A phenylalanine stands out on the last helix of this target, followed closely by a leucine, a glycine and an alanine. A second phenylalanine, on another helix, has an arginine as its neighbor. Around these nonpolar residues lie further arginines, a histidine and two glutamates, so the site offers both greasy contact and charge. It belongs to the CGI121 subunit of the EKC/KEOPS complex from Dothideomycetidae, and the sequence shown may be a single domain of it. KEOPS takes part in a conserved modification of transfer RNA.

The binder was a 65-residue miniprotein that met the site mainly through two helices, helped by a strand and a loop. Every structure here was computed, and so was every change in binding; none was measured.

Target: MEVITLPHLEQHPLSVCLFRNVQNAAFLRQQLLQANHDFEYAFLDASVLLSRTHVLAACFRAITDVLHARLKSHNVHSEIVFALSPNNNIADSFRRFGISDQSTNILAIKVGGDASQIEAHLMQHVQGTPVLFTDATLQTMRDPARIRKIYRVDVASKEAEAFILGTMALKGS

Starting binder, the first parent sequence: SFREIRKEFEKTLAKVVSRRSSSKSAKKSFKFRDEEDEDEDDDGIYVDPEIFEFYVELMMQQRSR

Predicted starting complex, target first:
């Protein structure tokens, strides 16, 4: 697990853990659907994540929206999922970027809280292998066809990341 | 440098807007949302300057790694 402090948001640290070969995505998804307070995480399907920068951009947007009282969804974690989306449809955001019962590579994100307790809880409840949160690892997990369909960009393009960030930045207009 | 990445990202935003507009509707460009423009309506295409600047910072950090 990695603890990340974003520039200008030092009071809102991120706990981030990337998991490979998750066996219990259905269990994790059900905790979210039941609004279980012990499972207040953003669980993202890693197949649609381009890069570390892509994820951190969504996290920054979500935390900033909380701080400015302009949430479009229910909380900061659902707002991370919404912030990834190229459009303003909340249900599409969860369908595209949230986990399904069949998700096998999952990125778990929690804003705030105690990093040691978060790590222990994730390791207890996510039945998968924790791996480094790096661009190299994400490249082994992402599905270029899904990313292209979502953002209308070729993942192989050197401009793909900037184009996706631009699409995210312009959302809400 | 930050200034170069910022300028490149401005060009990228223009390309994103251009793709959305295509030739079927009025040509549009983006503007930076100003706090003092409280009455700005929904017809414009805006970007929050705080979000824009941070995304430039993220991309700059990626280059330094």
């Amino acid at each position: 697990m990695e603890v990340i402090t974003l520039p200008h948001l030092e009071q809102h640290p991120l706990s981030v853990c990337l998991f490979r070969n998750v066996q219990n995505a259905a269990f994790l998804r059900q905790q979210l659907l039941q609004a279980n307070h012990d499972f207040e995480y953003a669980f993202l399907d890693a197949s649609v994540l381009l890069s570390r920068t892509h994820v951190l951009a969504a996290c920054f947007r979500a935390i900033t929206d909380v701080l400015h009282a302009r949430l479009k969804s229910h909380n900061v974690h659902s707002e991370i999922v919404f912030a990834l989306s190229p459009n303003n449809n909340i249900a599409d955001s969860f369908r595209r970027f949230g986990i399904s019962d069949q998700s096998t590579n999952i990125l778990a994100i929690k804003v705030g809280g105690d990093a040691s307790q978060i790590e222990a809880h994730l390791m207890q409840h996510v039945q998968g292998t924790p791996v480094l949160f790096t661009d190299a690892t994400l490249q082994t997990m992402r599905d270029p066809a899904r990313i292209r369909k979502i953002y209308r960009v070729d993942v192989a393009s050197k401009e793909a990341e900037a184009f996706i960030l631009g699409t995210m930045a312009l959302k809400g207009s | 440098s930050f200034r170069e990445i910022r300028k490149e990202f401005e060009k990228t935003l223009a390309k994103v807007v251009s793709r959305r507009s295509s030739s079927k509707s009025a040509k549009k460009s983006f503007k930076f949302r100003d706090e003092e423009d409280e009455d700005e309506d929904d017809d414009g295409i805006y970007v929050d300057p705080e979000i824009f600047e941070f995304y430039v910072e993220l991309m700059m950090q990626q280059r330094s790694r």

The first mutant carried Arg19→His and Glu50→Lys. Arg19, on the binder's first helix, hydrogen-bonded to the backbone of target Arg152 and lay against Phe163; Glu50, on the second helix, touched Phe60 and hydrogen-bonded to His68. Binding after these substitutions was predicted to be about the same, and the parent sequence was kept. His19 held Phe163 but lost the bond to Arg152, while Lys50 only grazed Phe60. The surviving contact with Phe163 may have been enough at position 19.

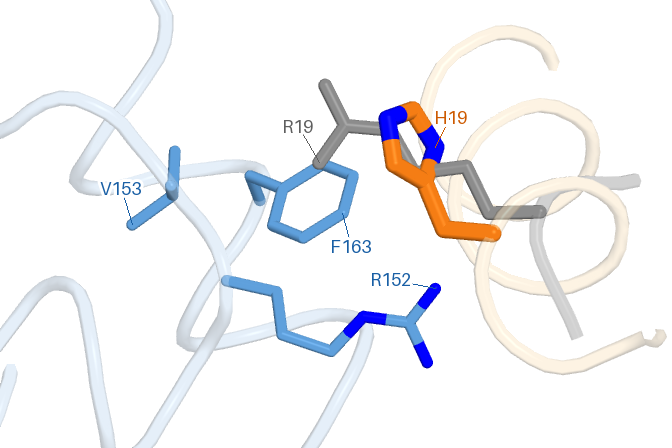
Arg19→His near target residues Arg152, Val153 and Phe163, with the old side chain gray, the new one orange and the target's residues blue. In every panel, a dashed line is a polar contact in that particular model; a bond that most other predictions lack is treated as absent in the text.

The next mutant combined Val16→Arg, Asp48→Gln, Phe54→Val and Tyr55→Met. Val16, on the first helix, contacted Phe163, Gly166 and Leu170, and Asp48, in a loop, formed a salt bridge with Arg70. On the second helix, Phe54 met Leu6, Pro7 and Phe60, while Tyr55 touched Ala57, Leu165 and Ala169 and bonded to the backbone of Ala57. The four substitutions, applied to this binder, yielded a far looser predicted binder, and the parent sequence stood. The model gave no trustworthy placement, so new contacts cannot be read. Arginine's charge was probably a poor match for the nonpolar surroundings of position 16.

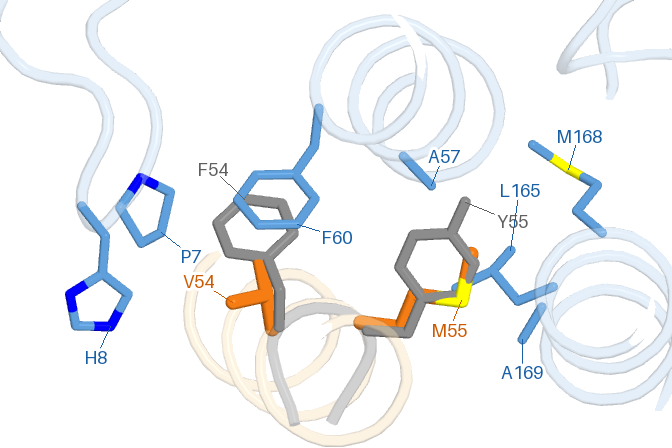
Tyr55→Met and Phe54→Val near target residues Pro7, His8, Ala57, Phe60, Leu165, Met168 and Ala169.

Ile51→Thr, Tyr55→Phe, Gln62→Lys and Arg65→Gln came together next. Ile51, on the second helix, lay against Phe60, Arg61, Thr64 and Ala169. Tyr55 had the contacts already described, Gln62 on the same helix hydrogen-bonded to Thr53, and Arg65, in the terminal loop, sat near the like charge of Arg52. The computed result was essentially no change in binding, and the parent sequence was retained. Thr51 kept only Arg61 and Ala169; Phe55 kept its nonpolar contacts without the hydrogen bond; Lys62 formed salt bridges with Asp135 and Glu161; Gln65 made no steady contact. The new charge pairs may have offset what was lost.

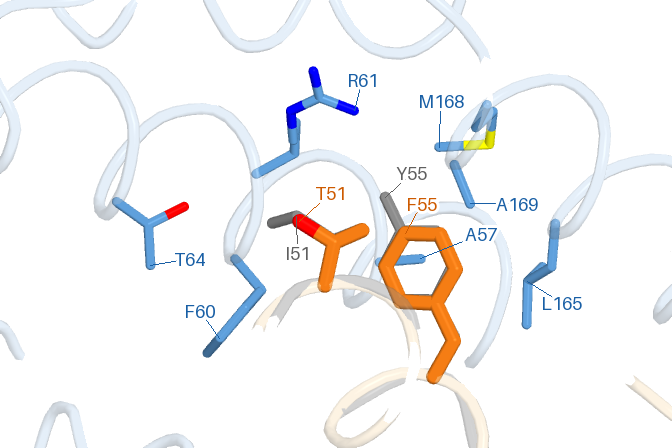
Tyr55→Phe and Ile51→Thr near target residues Ala57, Phe60, Arg61, Thr64, Leu165, Met168 and Ala169.

Another mutant held Phe9→Leu, Val47→Ile, Glu50→Met and Glu57→Phe. Phe9, on the first helix, contacted Leu165 and Gly166; Val47, on the second strand, contacted Ala169; Glu50 touched Phe60 and bonded to His68; and Glu57, on the second helix, hydrogen-bonded to His8. Binding after this set was predicted to be far weaker, and the parent sequence stayed. No reliable arrangement emerged to show the new contacts. Leucine at position 9 lacks an aromatic ring, which may have contributed.

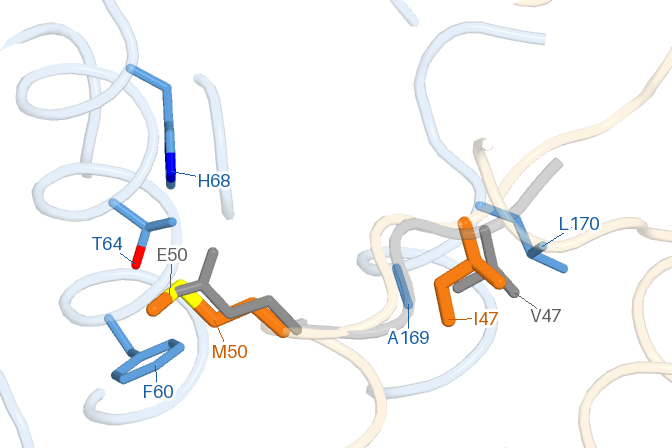
Glu50→Met and Val47→Ile near target residues Phe60, Thr64, His68, Ala169 and Leu170.

Val17→Ala, Ile51→Trp, Leu58→Lys and Met59→Val followed. Val17, on the first helix, contacted Leu170. On the second helix, Ile51 spanned Phe60, Arg61, Thr64 and Ala169, Leu58 touched Thr53, Leu56 and Ala57, and Met59 touched Ala162 and Leu165. Applied to this binder, the set yielded a much looser binder in the prediction, and the parent sequence was unchanged. Ala17 scarcely reached Leu170, Trp51 shifted toward Ala57 and Leu165, Lys58 kept only Thr53, and Val59 had no steady partner. A charged lysine probably suited the nonpolar neighbors of Leu58 poorly.

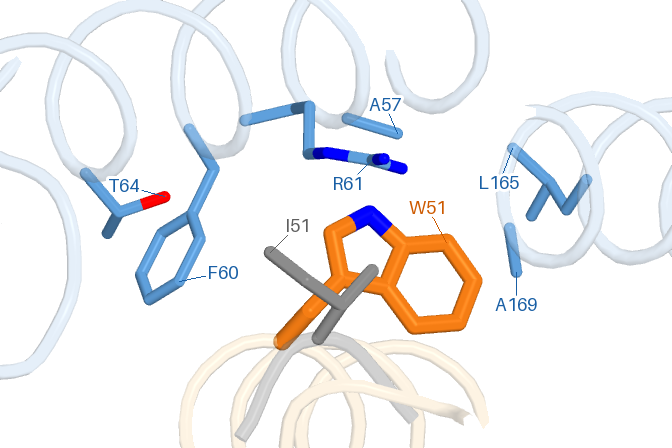
Ile51→Trp near target residues Ala57, Phe60, Arg61, Thr64, Leu165 and Ala169.

A smaller mutant paired Asp48→Gly with Leu58→Phe. Asp48, in the loop, held its salt bridge with Arg70, and Leu58, on the second helix, its contacts with Thr53, Leu56 and Ala57. The computed outcome was a far worse binder, and neither substitution was kept. The interface could not be modelled with confidence. Glycine has no side chain to pair with Arg70, a likely part of the loss, though the two substitutions were not separated.

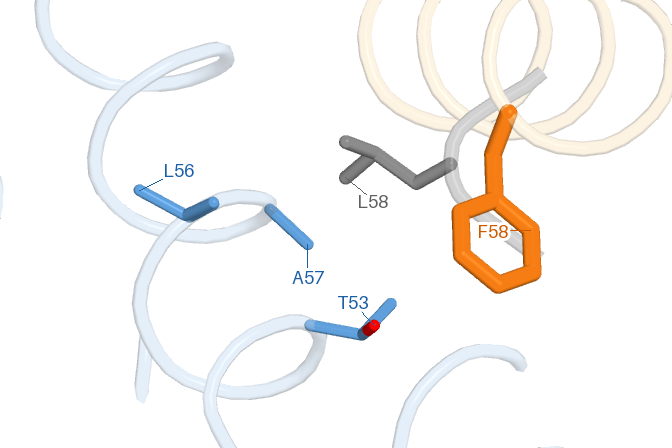
Leu58→Phe near target residues Thr53, Leu56 and Ala57.

Four substitutions on the second helix came next: Ile51→Glu, Phe54→Gly, Leu58→Thr and Gln61→Ala. Ile51 lay against Phe60, Arg61, Thr64 and Ala169; Phe54 against Leu6, Pro7 and Phe60; Leu58 against Thr53, Leu56 and Ala57; Gln61 only skimmed Pro7. Binding after them was predicted to be far weaker, and the parent sequence remained. The new contacts were too uncertain to describe. Removing the Phe54 side chain altogether probably cost nonpolar contact.

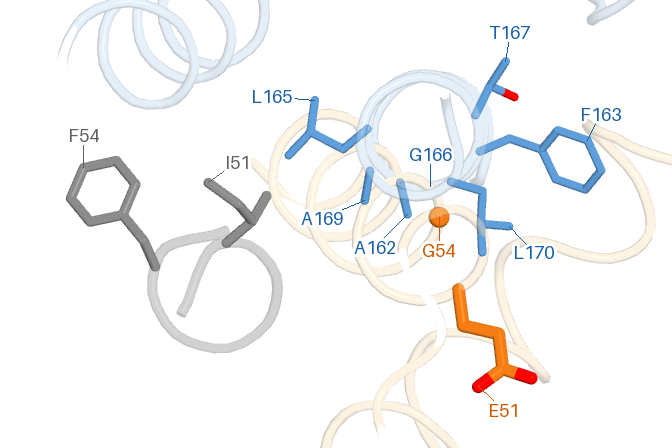
Ile51→Glu and Phe54→Gly, with the mutant laid onto the earlier design's pose, near target residues Ala162, Phe163, Leu165, Gly166, Thr167, Ala169 and Leu170.

Arg19→Gln, Val47→Pro, Leu58→Glu and Arg65→Lys were then combined. Arg19, on the first helix, bonded to the backbone of Arg152 and touched Phe163; Val47, on the second strand, met Ala169; Leu58, on the second helix, met Thr53, Leu56 and Ala57; and Arg65, in the terminal loop, lay near Arg52. This set, applied to the binder, yielded a far looser one by prediction, and the parent sequence was kept. Its contacts could not be assigned reliably. Glutamate probably placed an unwelcome charge beside the nonpolar partners of Leu58.

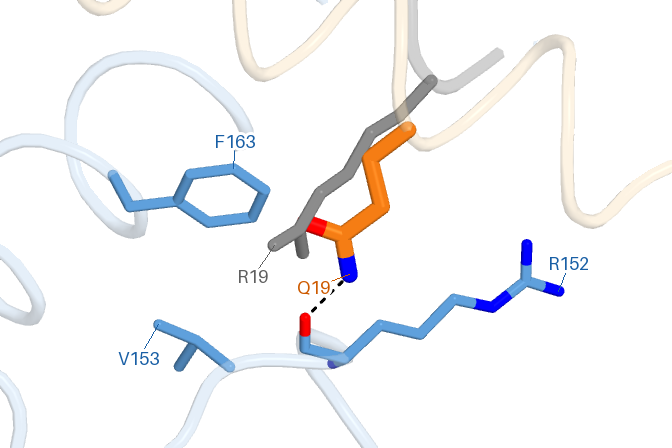
Arg19→Gln near target residues Arg152, Val153 and Phe163.

Another mutant carried Thr12→Ser, Arg19→Lys, Tyr46→Pro and Arg65→Tyr. Thr12, on the first helix, touched Ala162 and Phe163; Arg19 had its two contacts with Arg152 and Phe163; Tyr46, on the second strand, lightly met Ala169, Leu170 and Ser173; and Arg65 lay near Arg52. The prediction was a far worse binder, and the parent sequence held. Ser12 lost Phe163, Lys19 preserved both of arginine's contacts, Pro46 met Leu170, and Tyr65 found no steady partner. These modest shifts do not explain so large a loss.

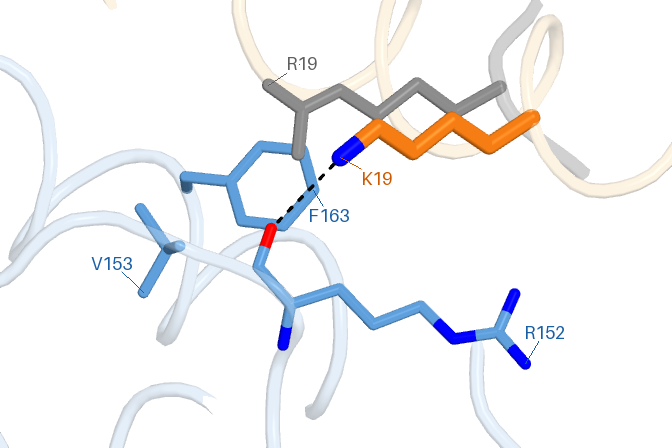
Arg19→Lys near target residues Arg152, Val153 and Phe163.

Lys15→Gln, Arg19→Met, Ile45→Thr and Ile51→Phe were tried next. Lys15, on the first helix, formed a salt bridge with Glu159, and Arg19 contacted Arg152 and Phe163. Ile45, on the second strand, touched Ser173, and Ile51, on the second helix, met Phe60, Arg61, Thr64 and Ala169. Binding after these substitutions was predicted to be weaker, and the parent sequence was retained. Gln15 had no steady partner, Met19 touched Arg152 and Phe163, Thr45 barely met Leu170, and Phe51 exchanged Phe60 and Thr64 for Ala57. Neutral glutamine could not replace the salt bridge, one plausible cost.

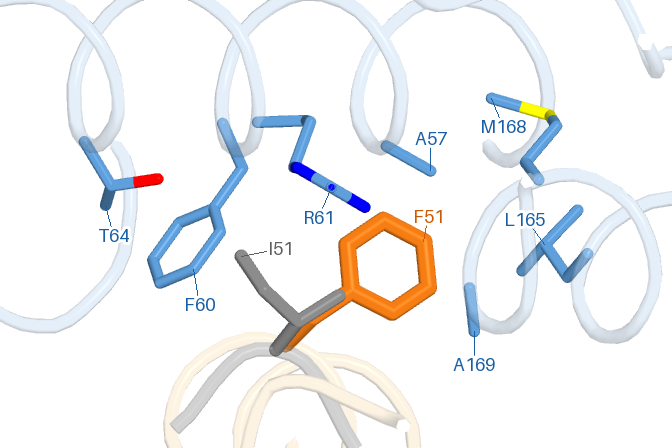
Ile51→Phe near target residues Ala57, Phe60, Arg61, Thr64, Leu165, Met168 and Ala169.

The following mutant joined Lys15→Phe, Arg20→Glu, Ile45→Gln and Phe54→Leu. Lys15 paired with Glu159; Arg20, also on the first helix, bonded to the backbone of Thr167 and touched Leu170; Ile45, on the second strand, met Ser173; and Phe54, on the second helix, met Leu6, Pro7 and Phe60. Applied to this binder, the set gave a much looser predicted binder, and the parent sequence stood. Phe15 moved to Phe163, Glu20 gained a salt bridge with Arg152, Gln45 made only faint contact, and Leu54 kept Phe60 alone. The smaller, nonaromatic leucine probably covered less of the target than phenylalanine had.

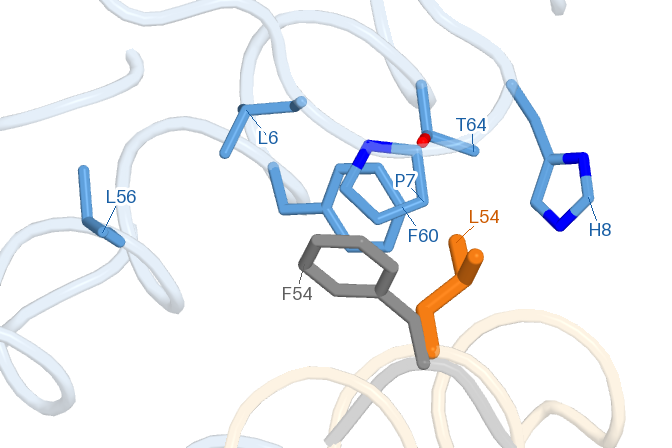
Phe54→Leu near target residues Leu6, Pro7, His8, Leu56, Phe60 and Thr64.

Arg19→Leu was paired with Glu57→Arg. Arg19, on the first helix, bonded to the backbone of Arg152 and touched Phe163, while Glu57, on the second, hydrogen-bonded to His8. The model showed practically no change in binding, and the parent sequence was left as it was. Leu19 kept Phe163 but not Arg152, and Arg57 had no steady contact. Nonpolar contact with Phe163 may again have sufficed at position 19.

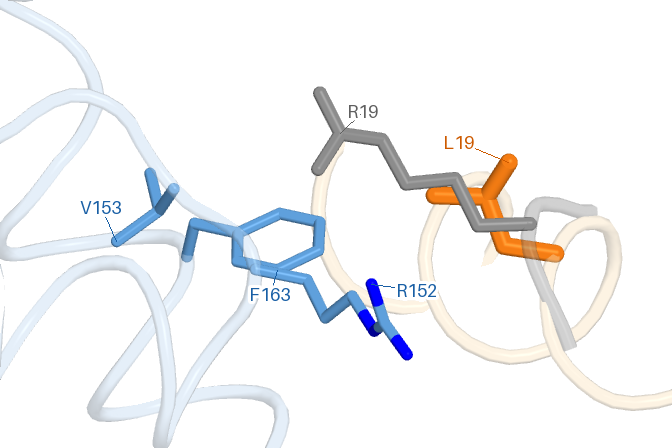
Arg19→Leu near target residues Arg152, Val153 and Phe163.

Val16→Ile, Arg20→Tyr, Glu57→Met and Met59→Leu came next. On the first helix, Val16 contacted Phe163, Gly166 and Leu170, and Arg20 contacted Thr167 and Leu170. On the second, Glu57 bonded to His8 and Met59 touched Ala162 and Leu165. Binding after this set was predicted to be stronger, and all four substitutions entered the parent sequence. Ile16 kept the same three partners, Tyr20 only brushed Tyr151 and Arg152, Met57 met Pro7, and Leu59 added Glu161. The additional nonpolar contact with Pro7 may have helped, but no single substitution can be credited.

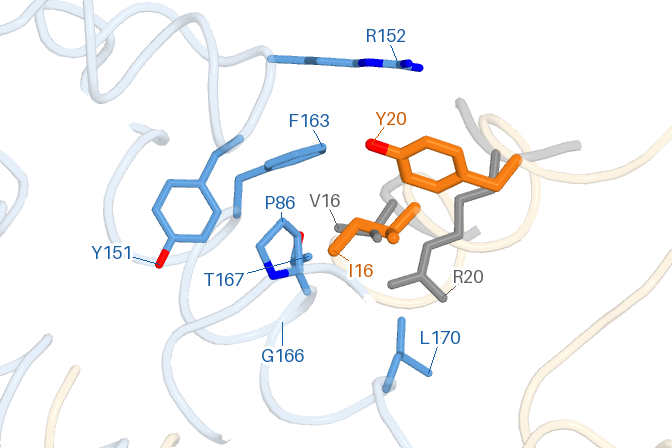
Val16→Ile and Arg20→Tyr near target residues Pro86, Tyr151, Arg152, Phe163, Gly166, Thr167 and Leu170.

On that background, Glu50→Ser and Ile51→Gln were introduced on the second helix. Glu50 now hydrogen-bonded to His68, and Ile51 touched Phe60 and Arg61. The pair yielded a looser binder of the target by prediction, and the parent sequence was kept. Ser50 barely reached Phe60, and Gln51 held only Arg61. Polar glutamine was probably a weaker partner for Phe60 than isoleucine.

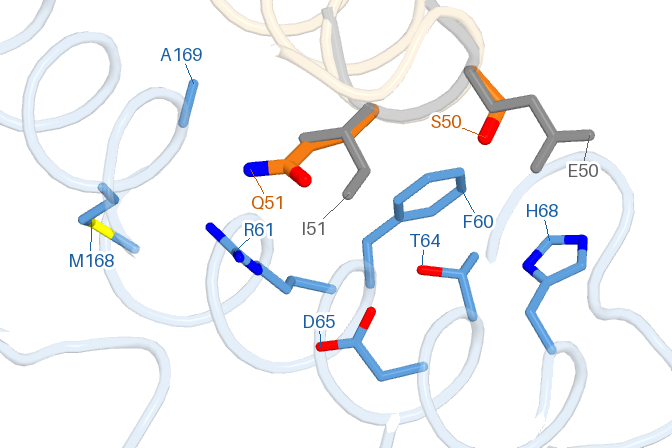
Ile51→Gln and Glu50→Ser near target residues Phe60, Arg61, Thr64, Asp65, His68, Met168 and Ala169.

Thr12→Tyr, Asp48→Pro, Phe54→Tyr and Leu58→Gln were combined next. Thr12, on the first helix, met Ala162 and Phe163; Asp48, in the loop, paired with Arg70; and on the second helix Phe54 met Pro7 and Phe60, and Leu58 met Thr53 and Ala57. The computed result was a far worse binder, and the parent sequence was unchanged. The mutant's position on the target remained unclear. Proline cannot supply the negative charge that faced Arg70, a possible contributor.

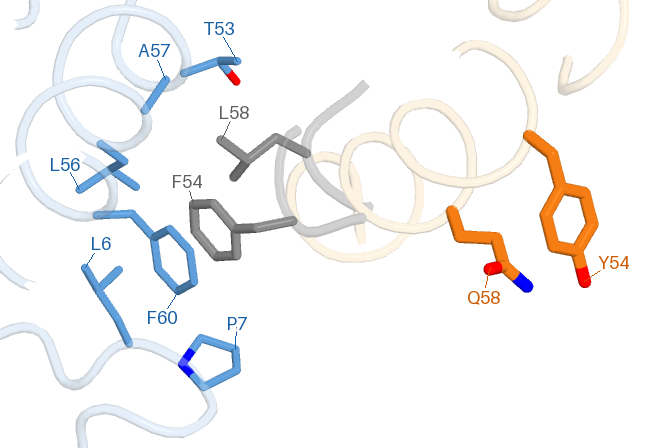
Phe54→Tyr and Leu58→Gln, with the mutant laid onto the earlier design's pose, near target residues Leu6, Pro7, Thr53, Leu56, Ala57 and Phe60.

Asp42→Pro and Gln62→Ser followed. Asp42, in a loop, had no steady contact, and Gln62, on the second helix, only lightly touched Thr53 and Glu161. Binding after the two substitutions was predicted to be stronger, and both joined the parent sequence. Pro42 still met nothing, Ser62 hydrogen-bonded to Glu161, and Glu50 regained contact with Phe60. The new polar contact at Glu161 may have helped; any effect of Pro42 is not visible in the contacts.

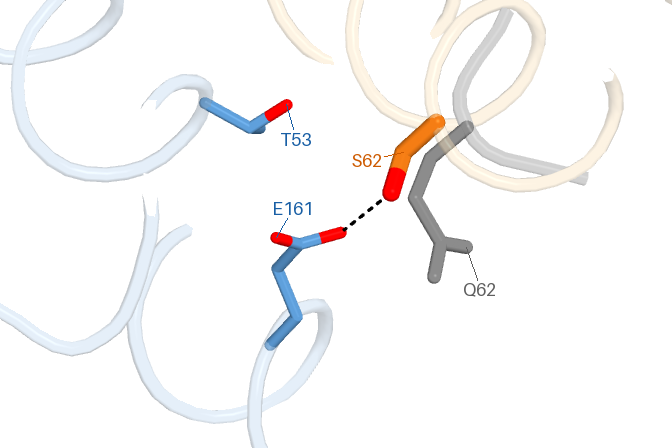
Gln62→Ser near target residues Thr53 and Glu161.

The next mutant held Ile16→Met, Arg33→Gln, Glu50→Met and Tyr55→His. Ile16, on the first helix, met Phe163, Gly166 and Leu170, and Arg33, in a loop, lay near the like charge of Arg70. On the second helix, Glu50 contacted Phe60 and His68, and Tyr55 contacted Ala57, Leu165 and Ala169. Applied to this binder, these substitutions yielded a looser one in the prediction, and none was carried forward. Met16 added Thr167, Gln33 barely touched Arg70, and Met50 moved to His8. His55 kept its three neighbors but bonded to the backbone of Leu165 instead of Ala57. The loss of both Glu50 contacts may have mattered.

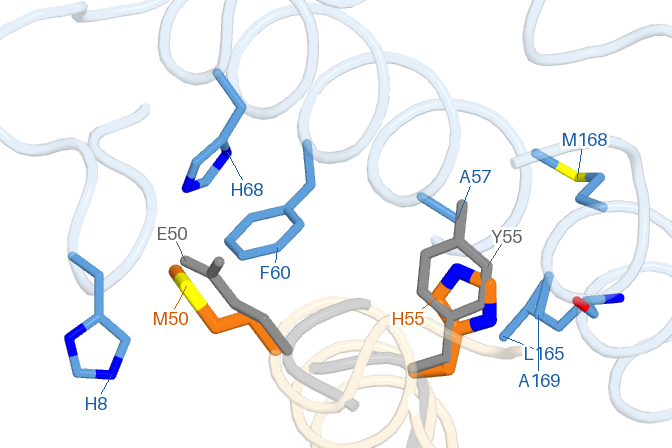
Tyr55→His and Glu50→Met near target residues His8, Ala57, Phe60, His68, Leu165, Met168 and Ala169.

Last came Glu10→Lys, Ser23→Glu, Lys28→Leu and Gly44→Val. Residues 10 and 23 lie on the first helix, 28 in a loop and 44 on the second strand; none had steady contact with the target. The prediction was a better binder, and all four substitutions were adopted. Glu23 formed a salt bridge with Arg152, while the other three new residues still touched nothing. The opposite charges of Glu23 and Arg152 offer a likely, though unisolated, reason.

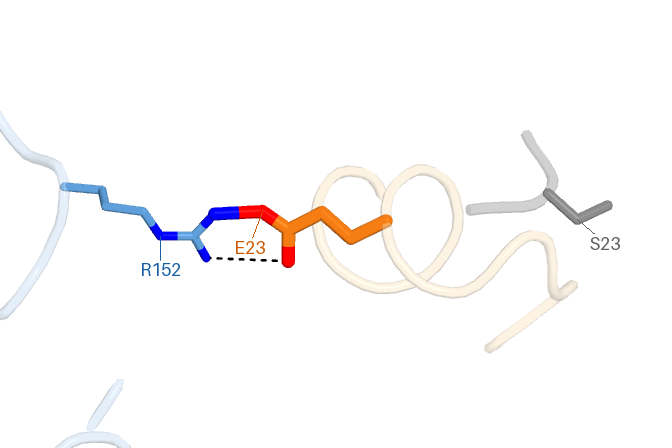
Ser23→Glu near target residue Arg152, with the old binder laid onto the new pose.

This last mutant was the best of the series, and its predicted binding was far stronger than that of the starting design. It combined Lys10, Ile16, Tyr20, Glu23, Leu28, Pro42, Val44, Met57, Leu59 and Ser62.

Final binder: SFREIRKEFKKTLAKIVSRYSSEKSAKLSFKFRDEEDEDEDPDVIYVDPEIFEFYVMLLMQSRSR

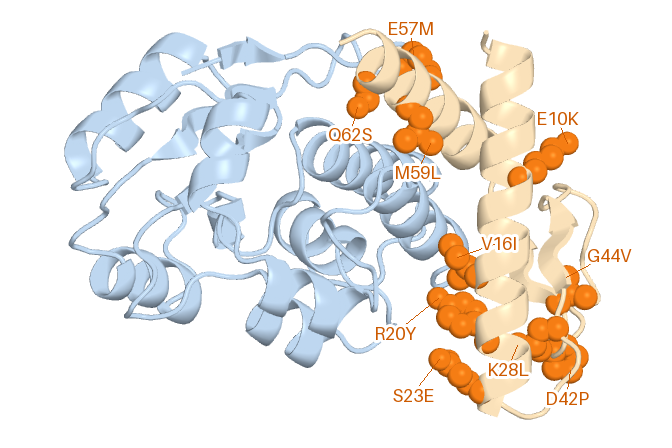
The whole final complex, with the target pale blue, the binder pale orange and the side chains that differ from the start shown as orange spheres.

For this target, the predictions favored a nonpolar core on both binder helices. On the first, Phe9, Leu13, Ile16 and Val17 addressed Leu165, Gly166, Leu170 and Phe163. Position 16 favored a branched nonpolar side chain, while sets containing arginine or methionine there fared worse. On the second, Phe54 and Leu58 covered Pro7, Phe60, Thr53, Leu56 and Ala57. Every set that altered either residue was predicted to be far worse, yet neither was ever changed alone, so their importance is suggested, not established. Ile51 also seemed well suited to Phe60, although threonine was tolerated in one set. At position 55 an aromatic ring appeared useful: phenylalanine passed without loss, whereas sets with histidine or methionine did worse.

Charge was best matched at a few points. Asp48 opposite Arg70 is worth keeping, since every set that replaced it fell far behind, and an acidic residue at position 23 can meet Arg152. Ser62 offers a small polar partner for Glu161. Position 19 was more forgiving, accepting histidine or leucine in some sets, and Glu50 could give way to lysine in one, though sets with serine or methionine there lost ground. What the predictions advise against is placing charge among the nonpolar contacts of positions 16 and 58, trimming Phe54, or giving up the acid that faces Arg70.